We begin with a small helical protein, 92 residues long, resting against a Hedgehog/Intein (Hint) domain-containing protein from Paracoccaceae. What makes its grip on that surface better, and what makes it worse? Everything here is computed: the structures are models, and each verdict is a forecast of how binding shifts, not a laboratory measurement.

The target's sequence: MTDPFATAPQAGVHVLHGLGAALPPGTEILTLAGALPAEALYPGERVITRDAGAQPLLEITRHTVAADMRFIHVSRDALGGKPTRDLLLPATQPVLLRDWRAQAMFGTPSARVALSRLVDGEHLRWSDARPAALLSLRFRREHVIYADGLEVMSAHA

The starting binder's sequence: MTKEERREKYKKAIKDHVAFLESNKKDLEEAEFPEDSKEKVKNIIKEIDEMIEELEKMDGEEVYENKDEIADKLSKIMRKVSEIKAEAYARQ

Computed backbone of the complex, before any changes:
């Protein structure tokens, strides 16, 4: 079984660009306690996941942004009506793709894919802007969480 | 955390979960769907409305006490919303 997540951009990006799944401060994460900015989360916070209900956050790590990291501007509504506001995300951030792109690119109704694979020059664009920091959120295993409504993968276990 | 702090924290959660549900309901109301999907969309909107009504009747202690059930319902509704939107996009 080929997992596009396991065989492609994350492994290459970790070598070339550093972090795989990470979110800038200010990104709102849907939790049992409501929508909270990522930097306000603590270990033990119950985060709402698409795949597994509420799951406890095990670790949150703040990273400086390396000079060779690349970022993608994701326009409001770019991916099936989400995110609910413009986001600046690392190119390595994997998302759960469930719109027409999943069938077109992978022949499946859904796919887990790094944002770099989705750049179209219009709704998802390479950007020279950089966030001040990145936050990685780790659970007992990877989950799909809601970042300003966008379905994104959490960090590897 | 004291009982009062927990009650206050989860009282805010009601507002945020309602806002999250309202945002996703708006997505369904504003999108165009194939005729044969419209009944499913109406049923999902009904599920969203019912959950909003349920949440708005709760206080923070009830949210905490029912947290696993609430999380499961939210996740299931959001999967339905995501899936119906994906089906509509695939057919456009």
């Amino acid at each position: 079984m080929t997992d596009p997540f396991a065989t492609a951009p994350q492994a290459g990006v970790h070598v070339l660009h550093g972090l795989g799944a990470a979110l800038p401060p200010g990104t709102e994460i849907l939790t049992l306690a409501g929508a909270l900015p990522a930097e306000a989360l603590y270990p033990g916070e119950r985060v709402i996941t698409r795949d597994a209900g509420a799951q406890p956050l095990l670790e949150i790590t703040r990273h400086t942004v390396a000079a060779d990291m690349r970022f993608i501007h994701v326009s409001r509504d770019a991916l099936g009506g989400k995110p609910t506001r413009d986001l600046l995300l690392p190119a390595t951030q994997p998302v759960l793709l469930r719109d027409w792109r999943a069938q077109a690119m992978f022949g499946t109704p859904s796919a887990r894919v790094a944002l770099s694979r989705l750049v179209d020059g219009e709704h998802l664009r390479w950007s020279d802007a950089r966030p001040a920091a990145l936050l990685s959120l780790r659970f007992r295993r990877e989950h799909v969480i809601y970042a300003d409504g966008l379905e994104v993968m959490s960090a590897h276990a | 955390m004291t009982k009062e702090e927990r009650r206050e924290k989860y009282k805010k959660a009601i507002k945020d979960h309602v806002a999250f549900l309202e945002s996703n309901k708006k997505d369904l109301e504003e999108a165009e769907f194939p005729e044969d999907s419209k009944e499913k969309v109406k049923n999902i909107i009904k599920e969203i409305d019912e959950m909003i009504e349920e949440l708005e009747k709760m206080d923070g202690e009830e949210v905490y006490e029912n947290k696993d059930e609430i999380a499961d319902k939210l996740s299931k509704i959001m999967r339905k919303v995501s899936e119906i939107k994906a089906e509509a996009y695939a057919r456009q």

How does the starting design sit? Its first and third helices lie on the target, and the second stays out of the contact. From helix 1, Tyr10 and Ala13 rest on the target's Ala33, the side chain of Asp16 hydrogen-bonds to the backbone of target Ala35, and His17 does the same with target Leu32. Further along, Phe20 lies against target Leu30 and Tyr146, and Asp27 forms a salt bridge with target Lys82. From helix 3, Lys67 lies on target Leu32, Ala71 on target Ala54, and Met78 on target Tyr146. The side chains of Ser75 and Arg79 hydrogen-bond to the backbone of target Thr49 and Arg50, and near the end of the helix Tyr89 covers target Asp99 and Trp100. So the surface offers greasy patches, exposed backbone and several charges. Each round changes one or two binder residues in the working design, the best version so far.

Does the variant with serine in place of Asp16 and arginine in place of Met78 retain less affinity for the target than the working design? Yes, it is predicted to retain less, so neither change is kept. Asp16 sits on helix 1, against target Gly34 and bonded to the backbone of Ala35; Met78, on helix 3, lies on target Tyr146. The variant's model is too uncertain to show what replaces these contacts. Arginine may suit the spot poorly because it brings a charge to where an uncharged side chain met an aromatic ring, but the two changes can't be separated.

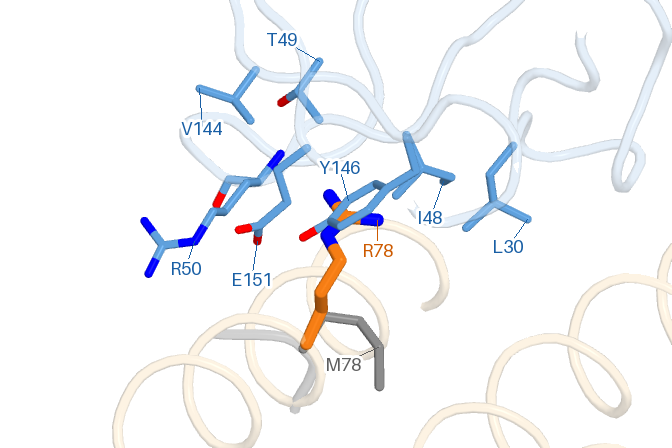
Arginine in place of binder Met78, with target residues including Arg50 and Tyr146; the old side chain is gray, the new one orange and the target's residues blue, with the variant laid onto the earlier design's pose. Only one of the repeated predictions is pictured each time, with dashes for its possible hydrogen bonds; some don't hold up in repeat predictions, and the text doesn't count them.

What's the verdict on leucine in place of Tyr10 together with alanine in place of Leu74? Unfavourable, with weaker binding predicted, and the working design stays as it is. Tyr10, on helix 1, covers target Leu32 and Ala33, while Leu74, on helix 3, has no steady contact with the target. The new arrangement can't be read with confidence. Leucine is greasy too, but it lacks tyrosine's aromatic ring, which may be part of the loss. Is it the leucine or the alanine that matters? This round can't say.

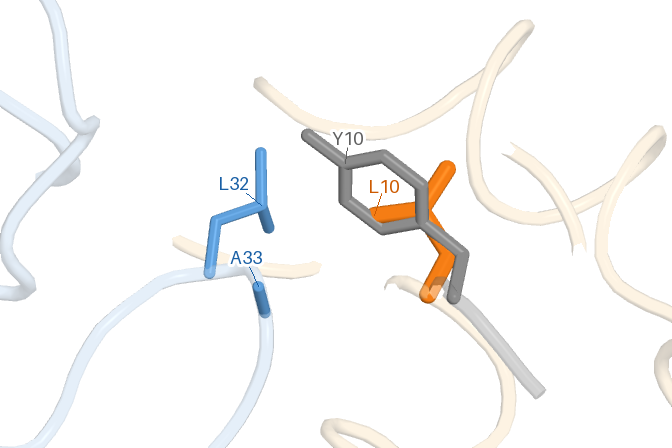
Leucine in place of binder Tyr10, with target Leu32 and Ala33, the variant laid onto the earlier design's pose.

Can glutamate in place of Asp68 and aspartate in place of Ser82 be regarded as beneficial for engagement of the target? Yes, the pair is predicted to be beneficial, and both changes are carried forward. On helix 3, Asp68 has no steady partner, but Glu68 forms a salt bridge with target Arg46. Ser82 gives up its hydrogen bond to target Arg98, and Asp82 pairs with target Arg50 instead. The likely reason is charge: two acids now face two arginines. The binder also shifts, and some contacts go, including the salt bridge from Lys9 to target Glu45 and Tyr10's contact with target Leu32. Credit belongs to the pair, not to either change alone.

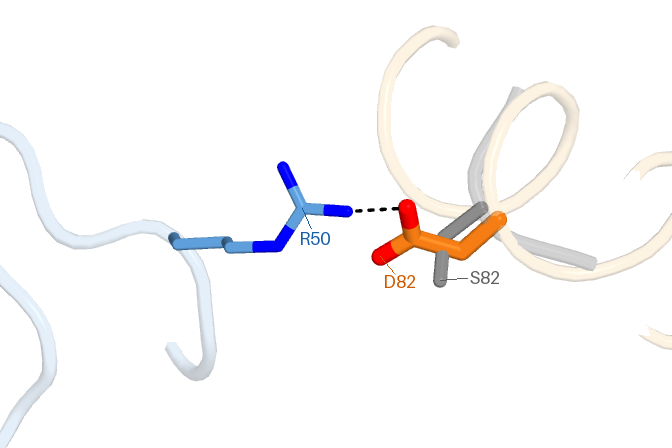
Aspartate in place of binder Ser82, with target Arg50, the old binder laid onto the new pose.

Does the variant with leucine in place of Tyr10, now on its own, retain less affinity than the working design? Yes, it is expected to retain less, and tyrosine stays. In the shifted pose Tyr10 touches only target Ala33, and the variant gives no dependable picture of what leucine does there. Because nothing else changes, the loss belongs to this position. A plausible reading is that the aromatic ring, or its polar hydroxyl, does something leucine can't.

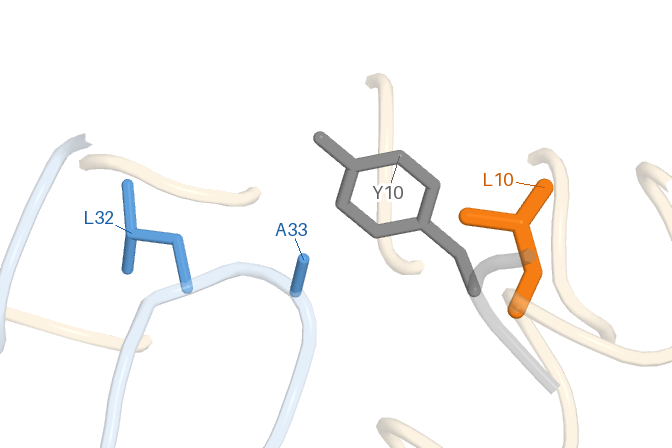
Leucine in place of binder Tyr10, with target Leu32 and Ala33.

What's the verdict on asparagine in place of Met78 with phenylalanine in place of Tyr89? Favourable: binding is predicted to improve, and both changes join the working design. Met78 has only marginal contact with target Arg50 and Tyr146, whereas Asn78 hydrogen-bonds to both and lies against Arg50. At the far end of helix 3, Tyr89 rests on target Thr108 and Pro109; Phe89 keeps those and adds Gln103 and Gly107. Asparagine's polarity probably suits its new partners, though the gain can't be divided between the two positions.

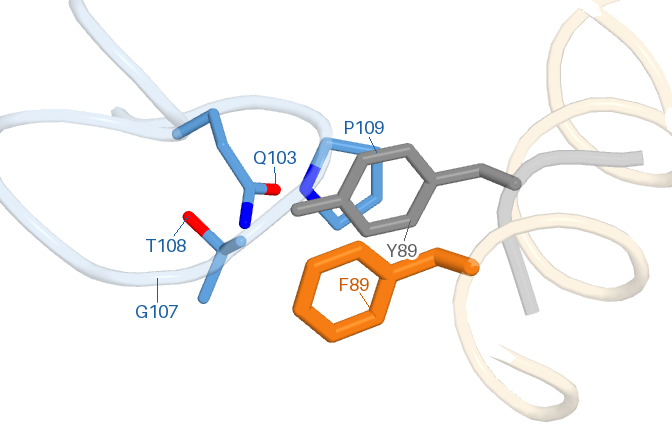
Phenylalanine in place of binder Tyr89, with target Gln103, Gly107, Thr108 and Pro109.

Can phenylalanine in place of Asp16 and tyrosine in place of Ala71 be regarded as beneficial? No, the pair is predicted to be strongly detrimental, and both are dropped. Asp16 lies on target Gly34 and Ala35 and hydrogen-bonds to the backbone of Ala35. Ala71, on helix 3, only brushes target Leu32, Gly53 and Ala54. No trustworthy pose emerges for the variant. Phenylalanine's side chain can't make the hydrogen bond that aspartate makes, which may account for part of the damage, with the bulk of Tyr71 still a suspect.

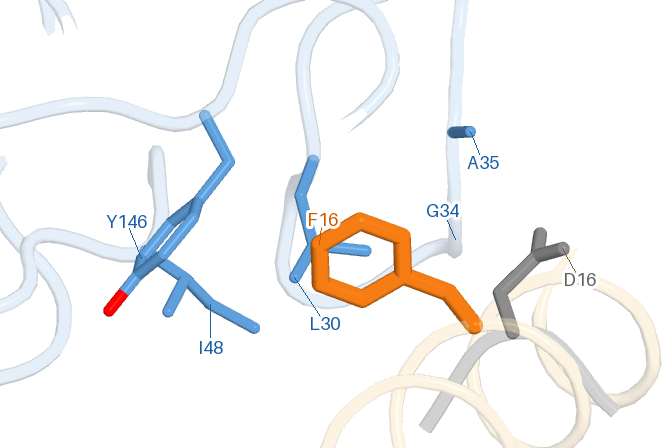
Phenylalanine in place of binder Asp16, with target residues including Gly34 and Ala35, the variant laid onto the earlier design's pose.

Does the variant with glutamine in place of Asn24 and glycine in place of Glu62 retain less affinity than the working design? No, it is predicted to hold much more, and both changes are carried forward. Why? The contacts offer little help. On helix 1, Asn24 grazes target Arg50 and Gln24 grazes target Lys82 instead. On helix 3, residue 62 has no steady target contact before or after. Ala71 now rests on target Ala54, but that is a small difference beside so large a predicted gain. The cause stays open, as does each change's share.

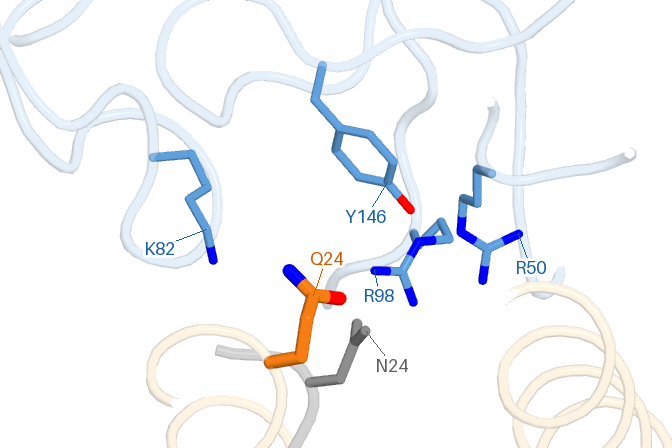
Glutamine in place of binder Asn24, with target Arg50, Lys82, Arg98 and Tyr146.

What's the verdict on tyrosine in place of Asp16 with methionine in place of Gln92? Unfavourable, with much weaker binding predicted, so Asp16 and Gln92 remain. Asp16 still holds the backbone of target Ala35 and lies on Gly34, while Gln92, in the binder's tail, hydrogen-bonds to target Gln103. The variant's contacts can't be modelled reliably. Methionine's side chain is a poor stand-in for glutamine's in hydrogen bonding, so that link is probably lost, but Tyr16 may matter as much or more.

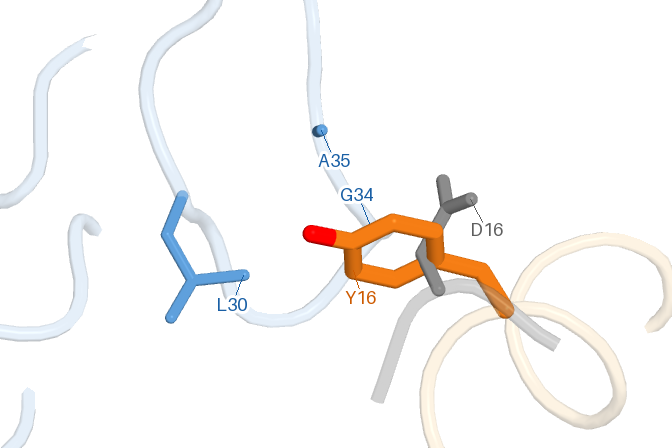
Tyrosine in place of binder Asp16, with target Leu30, Gly34 and Ala35.

Can methionine in place of Phe20 and tyrosine in place of Asn78 be regarded as beneficial? No, the pair is predicted to be far worse, and the working design is unchanged. Met20 still lies on target Leu30 and Tyr146, just as Phe20 does. Asn78 is bonded to the backbone of target Arg50 and to Tyr146; Tyr78 loses both bonds and lies on target Ile48. The binder shifts, and Asp27 loses its salt bridge with target Lys82. Lost polar contacts are a reasonable explanation, though the change at Phe20 isn't cleared.

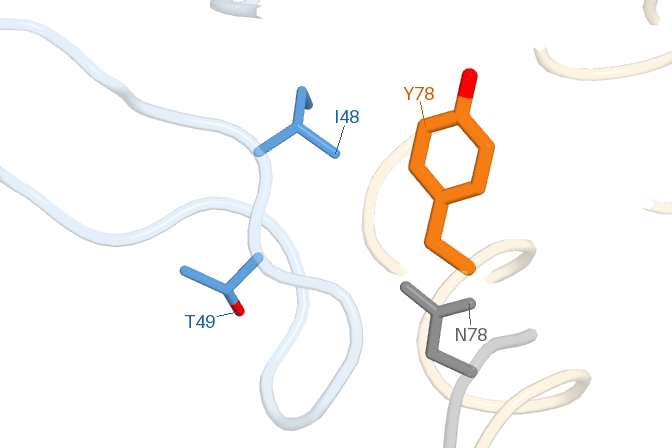
Tyrosine in place of binder Asn78, with target Ile48 and Thr49, the old binder laid onto the new pose.

Does the variant with phenylalanine in place of Lys12 and valine in place of Glu68 retain less affinity than the working design? Yes, much less by prediction, so both originals stay. The side chain of Lys12, on helix 1, hydrogen-bonds to the backbone of target Ala35; Phe12 merely grazes Ala33. Glu68 has its salt bridge with target Arg46, and Val68 has no steady contact at all. Valine carries no charge to answer the arginine, a likely part of the loss. His17 gains contact with target Ile48, evidently not enough to compensate.

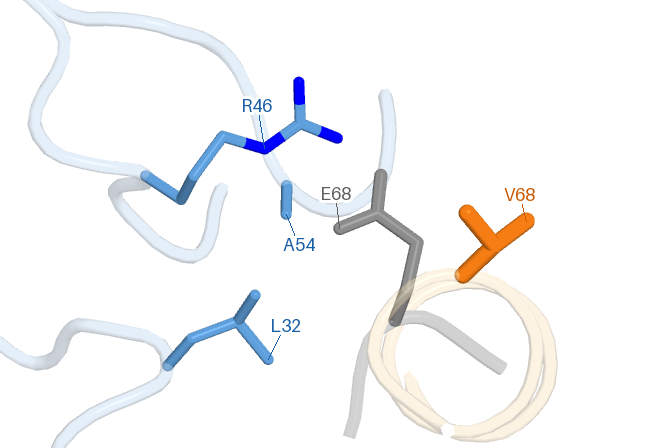
Valine in place of binder Glu68, with target Leu32, Arg46 and Ala54.

What's the verdict on tyrosine in place of Phe20? Unfavourable, with far weaker binding predicted, and phenylalanine stays. Phe20 lies on target Leu30 and Tyr146, in a largely greasy setting. The two side chains differ by a single hydroxyl, and this change is made alone, so the position itself is sensitive. That added polar group may be unwelcome beside Leu30, but the variant's pose is too uncertain to show it.

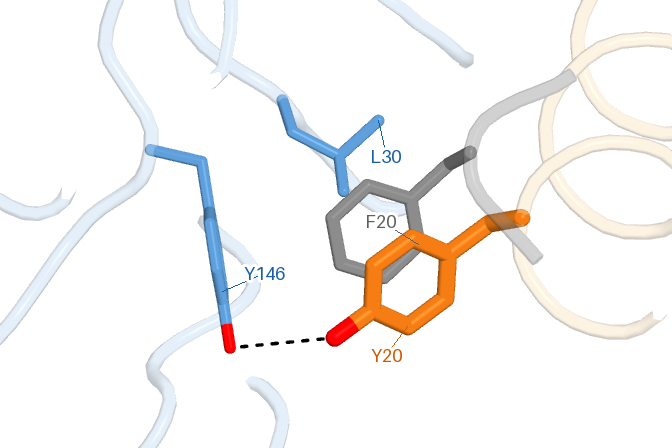
Tyrosine in place of binder Phe20, with target Leu30 and Tyr146.

Can leucine in place of Lys67 be regarded as beneficial? Yes, it is predicted to be strongly beneficial, and it joins the working design. Lys67 and Leu67 both lie on target Leu32 from helix 3, so the partner is the same and the chemistry differs: a greasy side chain probably suits leucine better than a charged one. Around it, His17 gains target Leu30 and Ile48 and Ser75 gains Asp51, while Asn78 loses its hydrogen bond to Tyr146. With only one change made, the credit is leucine's.

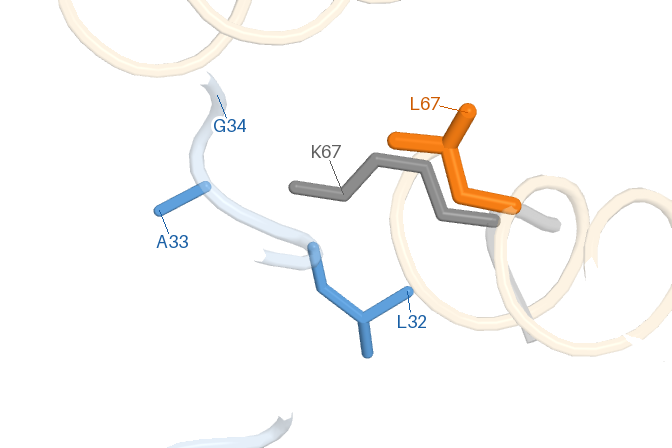
Leucine in place of binder Lys67, with target Leu32, Ala33 and Gly34.

Does the variant with isoleucine in place of Glu68 and glutamate in place of Ala71 retain less affinity than the working design? Yes, far less by prediction, and neither is kept. Glu68 lies on target Leu32 and pairs with Arg46; Ile68 has no steady contact. Ala71 sits on target Gly53, and Glu71 reaches Leu32 and Ala54 instead. Ser75 also loses its hydrogen bonds to the backbone of target Thr49 and Arg50. Losing the charge opposite Arg46 is again a likely contributor, alongside whatever Glu71 disturbs.

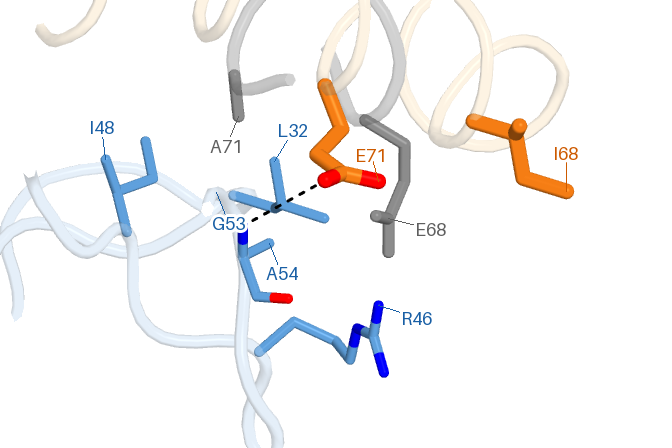
Glutamate in place of binder Ala71 and isoleucine in place of Glu68, with target Leu32, Arg46, Ile48, Gly53 and Ala54.

What's the verdict on methionine in place of both Ser75 and Lys85? Neutral: predicted binding is about the same, and the working design stands. The side chain of Ser75 hydrogen-bonds to the backbone of target Thr49, Arg50, Ala52 and Gly53. Met75 loses all of that but still lies on Asp51 and Ala52. Lys85 sits near target Arg98, like charge facing like, and Met85 removes that clash. Perhaps a loss and a relief cancel out, but the pair can't prove it.

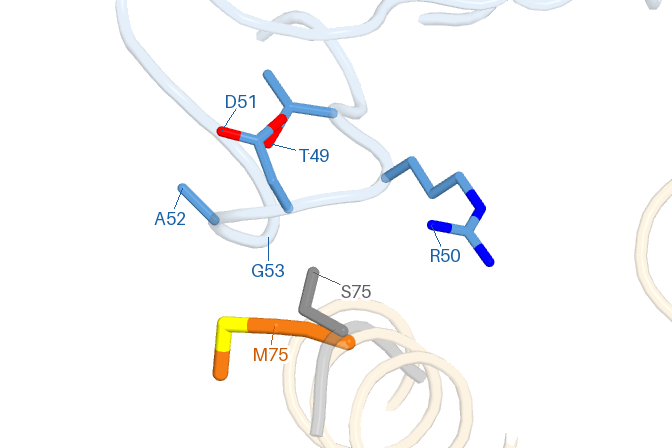
Methionine in place of binder Ser75, with target Thr49, Arg50, Asp51, Ala52 and Gly53.

Can phenylalanine in place of His17 and lysine in place of Asp82 be regarded as beneficial? No, the pair is predicted to be severely detrimental, and both are dropped. His17 lies on target Leu30, Leu32 and Ile48, and its side chain hydrogen-bonds to the backbone of Thr31 and Leu32. Asp82 forms the salt bridge with target Arg50. The variant's pose can't be trusted, but lysine would swap attraction for repulsion near that arginine, a probable part of the trouble. The share due to Phe17 is unknown.

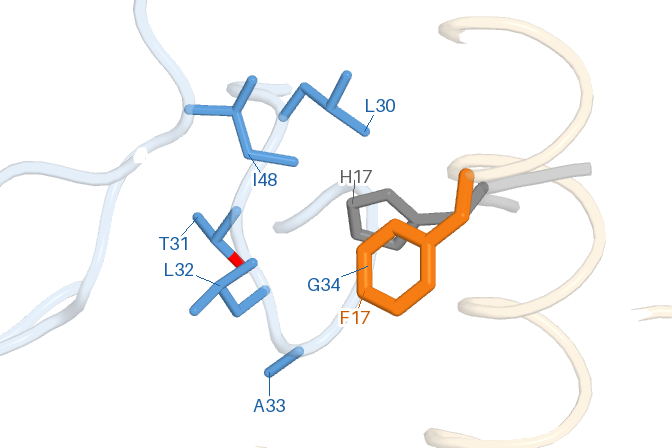
Phenylalanine in place of binder His17, with target residues including Leu30, Thr31, Leu32 and Ile48.

Does the variant with tryptophan in place of Asp27 retain less affinity than the working design? No, it is predicted to retain about the same, so the working design keeps its aspartate. Asp27, on helix 1, pairs with target Lys82 but also sits near Glu151, a like charge. Trp27 gives up both and lies on target Arg98, while the side chain of Lys85 gains a hydrogen bond to the backbone of Arg98. The new contacts may roughly repay the lost salt bridge.

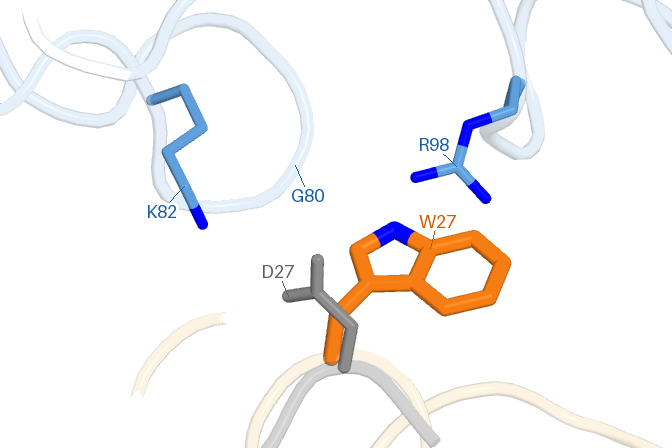
Tryptophan in place of binder Asp27, with target Gly80, Lys82 and Arg98.

Which design comes out best overall? It is the working design as it now stands, with Gln24, Gly62, Leu67, Glu68, Asn78, Asp82 and Phe89 in place of the starting residues. It is predicted to bind far better than the start, though whether it binds at all remains untested.

The final binder's sequence: MTKEERREKYKKAIKDHVAFLESQKKDLEEAEFPEDSKEKVKNIIKEIDEMIEELEKMDGEGVYENLEEIADKLSKINRKVDEIKAEAFARQ

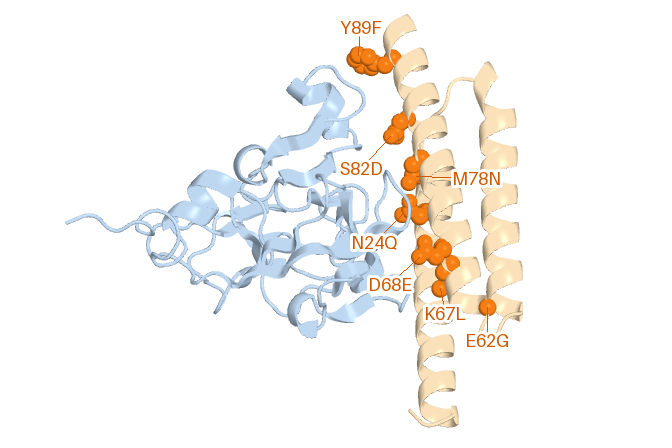
The whole final complex, target pale blue and binder pale orange, with the side chains that differ from the start as orange spheres.

So what does this target want from a binder? On helix 1, the predictions favor phenylalanine at 20, against target Leu30 and Tyr146; tyrosine alone costs a great deal there. They favor tyrosine over leucine at 10, though that contact is absent from the final interface. Aspartate at 16 looks worth keeping, since serine, phenylalanine and tyrosine all fare worse, each alongside another change. Lys12 and His17, with their hydrogen bonds to target backbone, also look worth keeping, on the evidence of one paired change each.

On helix 3, the clearest lesson is a greasy leucine at 67, over target Leu32. Acids at 68 and 82 suit target Arg46 and Arg50, and losing them coincides with large predicted losses, though always in company. Position 78 favors a small polar asparagine over arginine or tyrosine, position 71 seems to prefer a small alanine, and phenylalanine at 89 fits the loop around target Pro109, again with shared credit. Positions 27, 75 and 85 look more forgiving, and the gain from the changes at 24 and 62 remains unexplained.

What should be avoided? The predictions speak against stripping the acids that face target arginines, putting a positive charge beside Arg50, and crowding or replacing the residues that hold the target's exposed backbone around Ala35.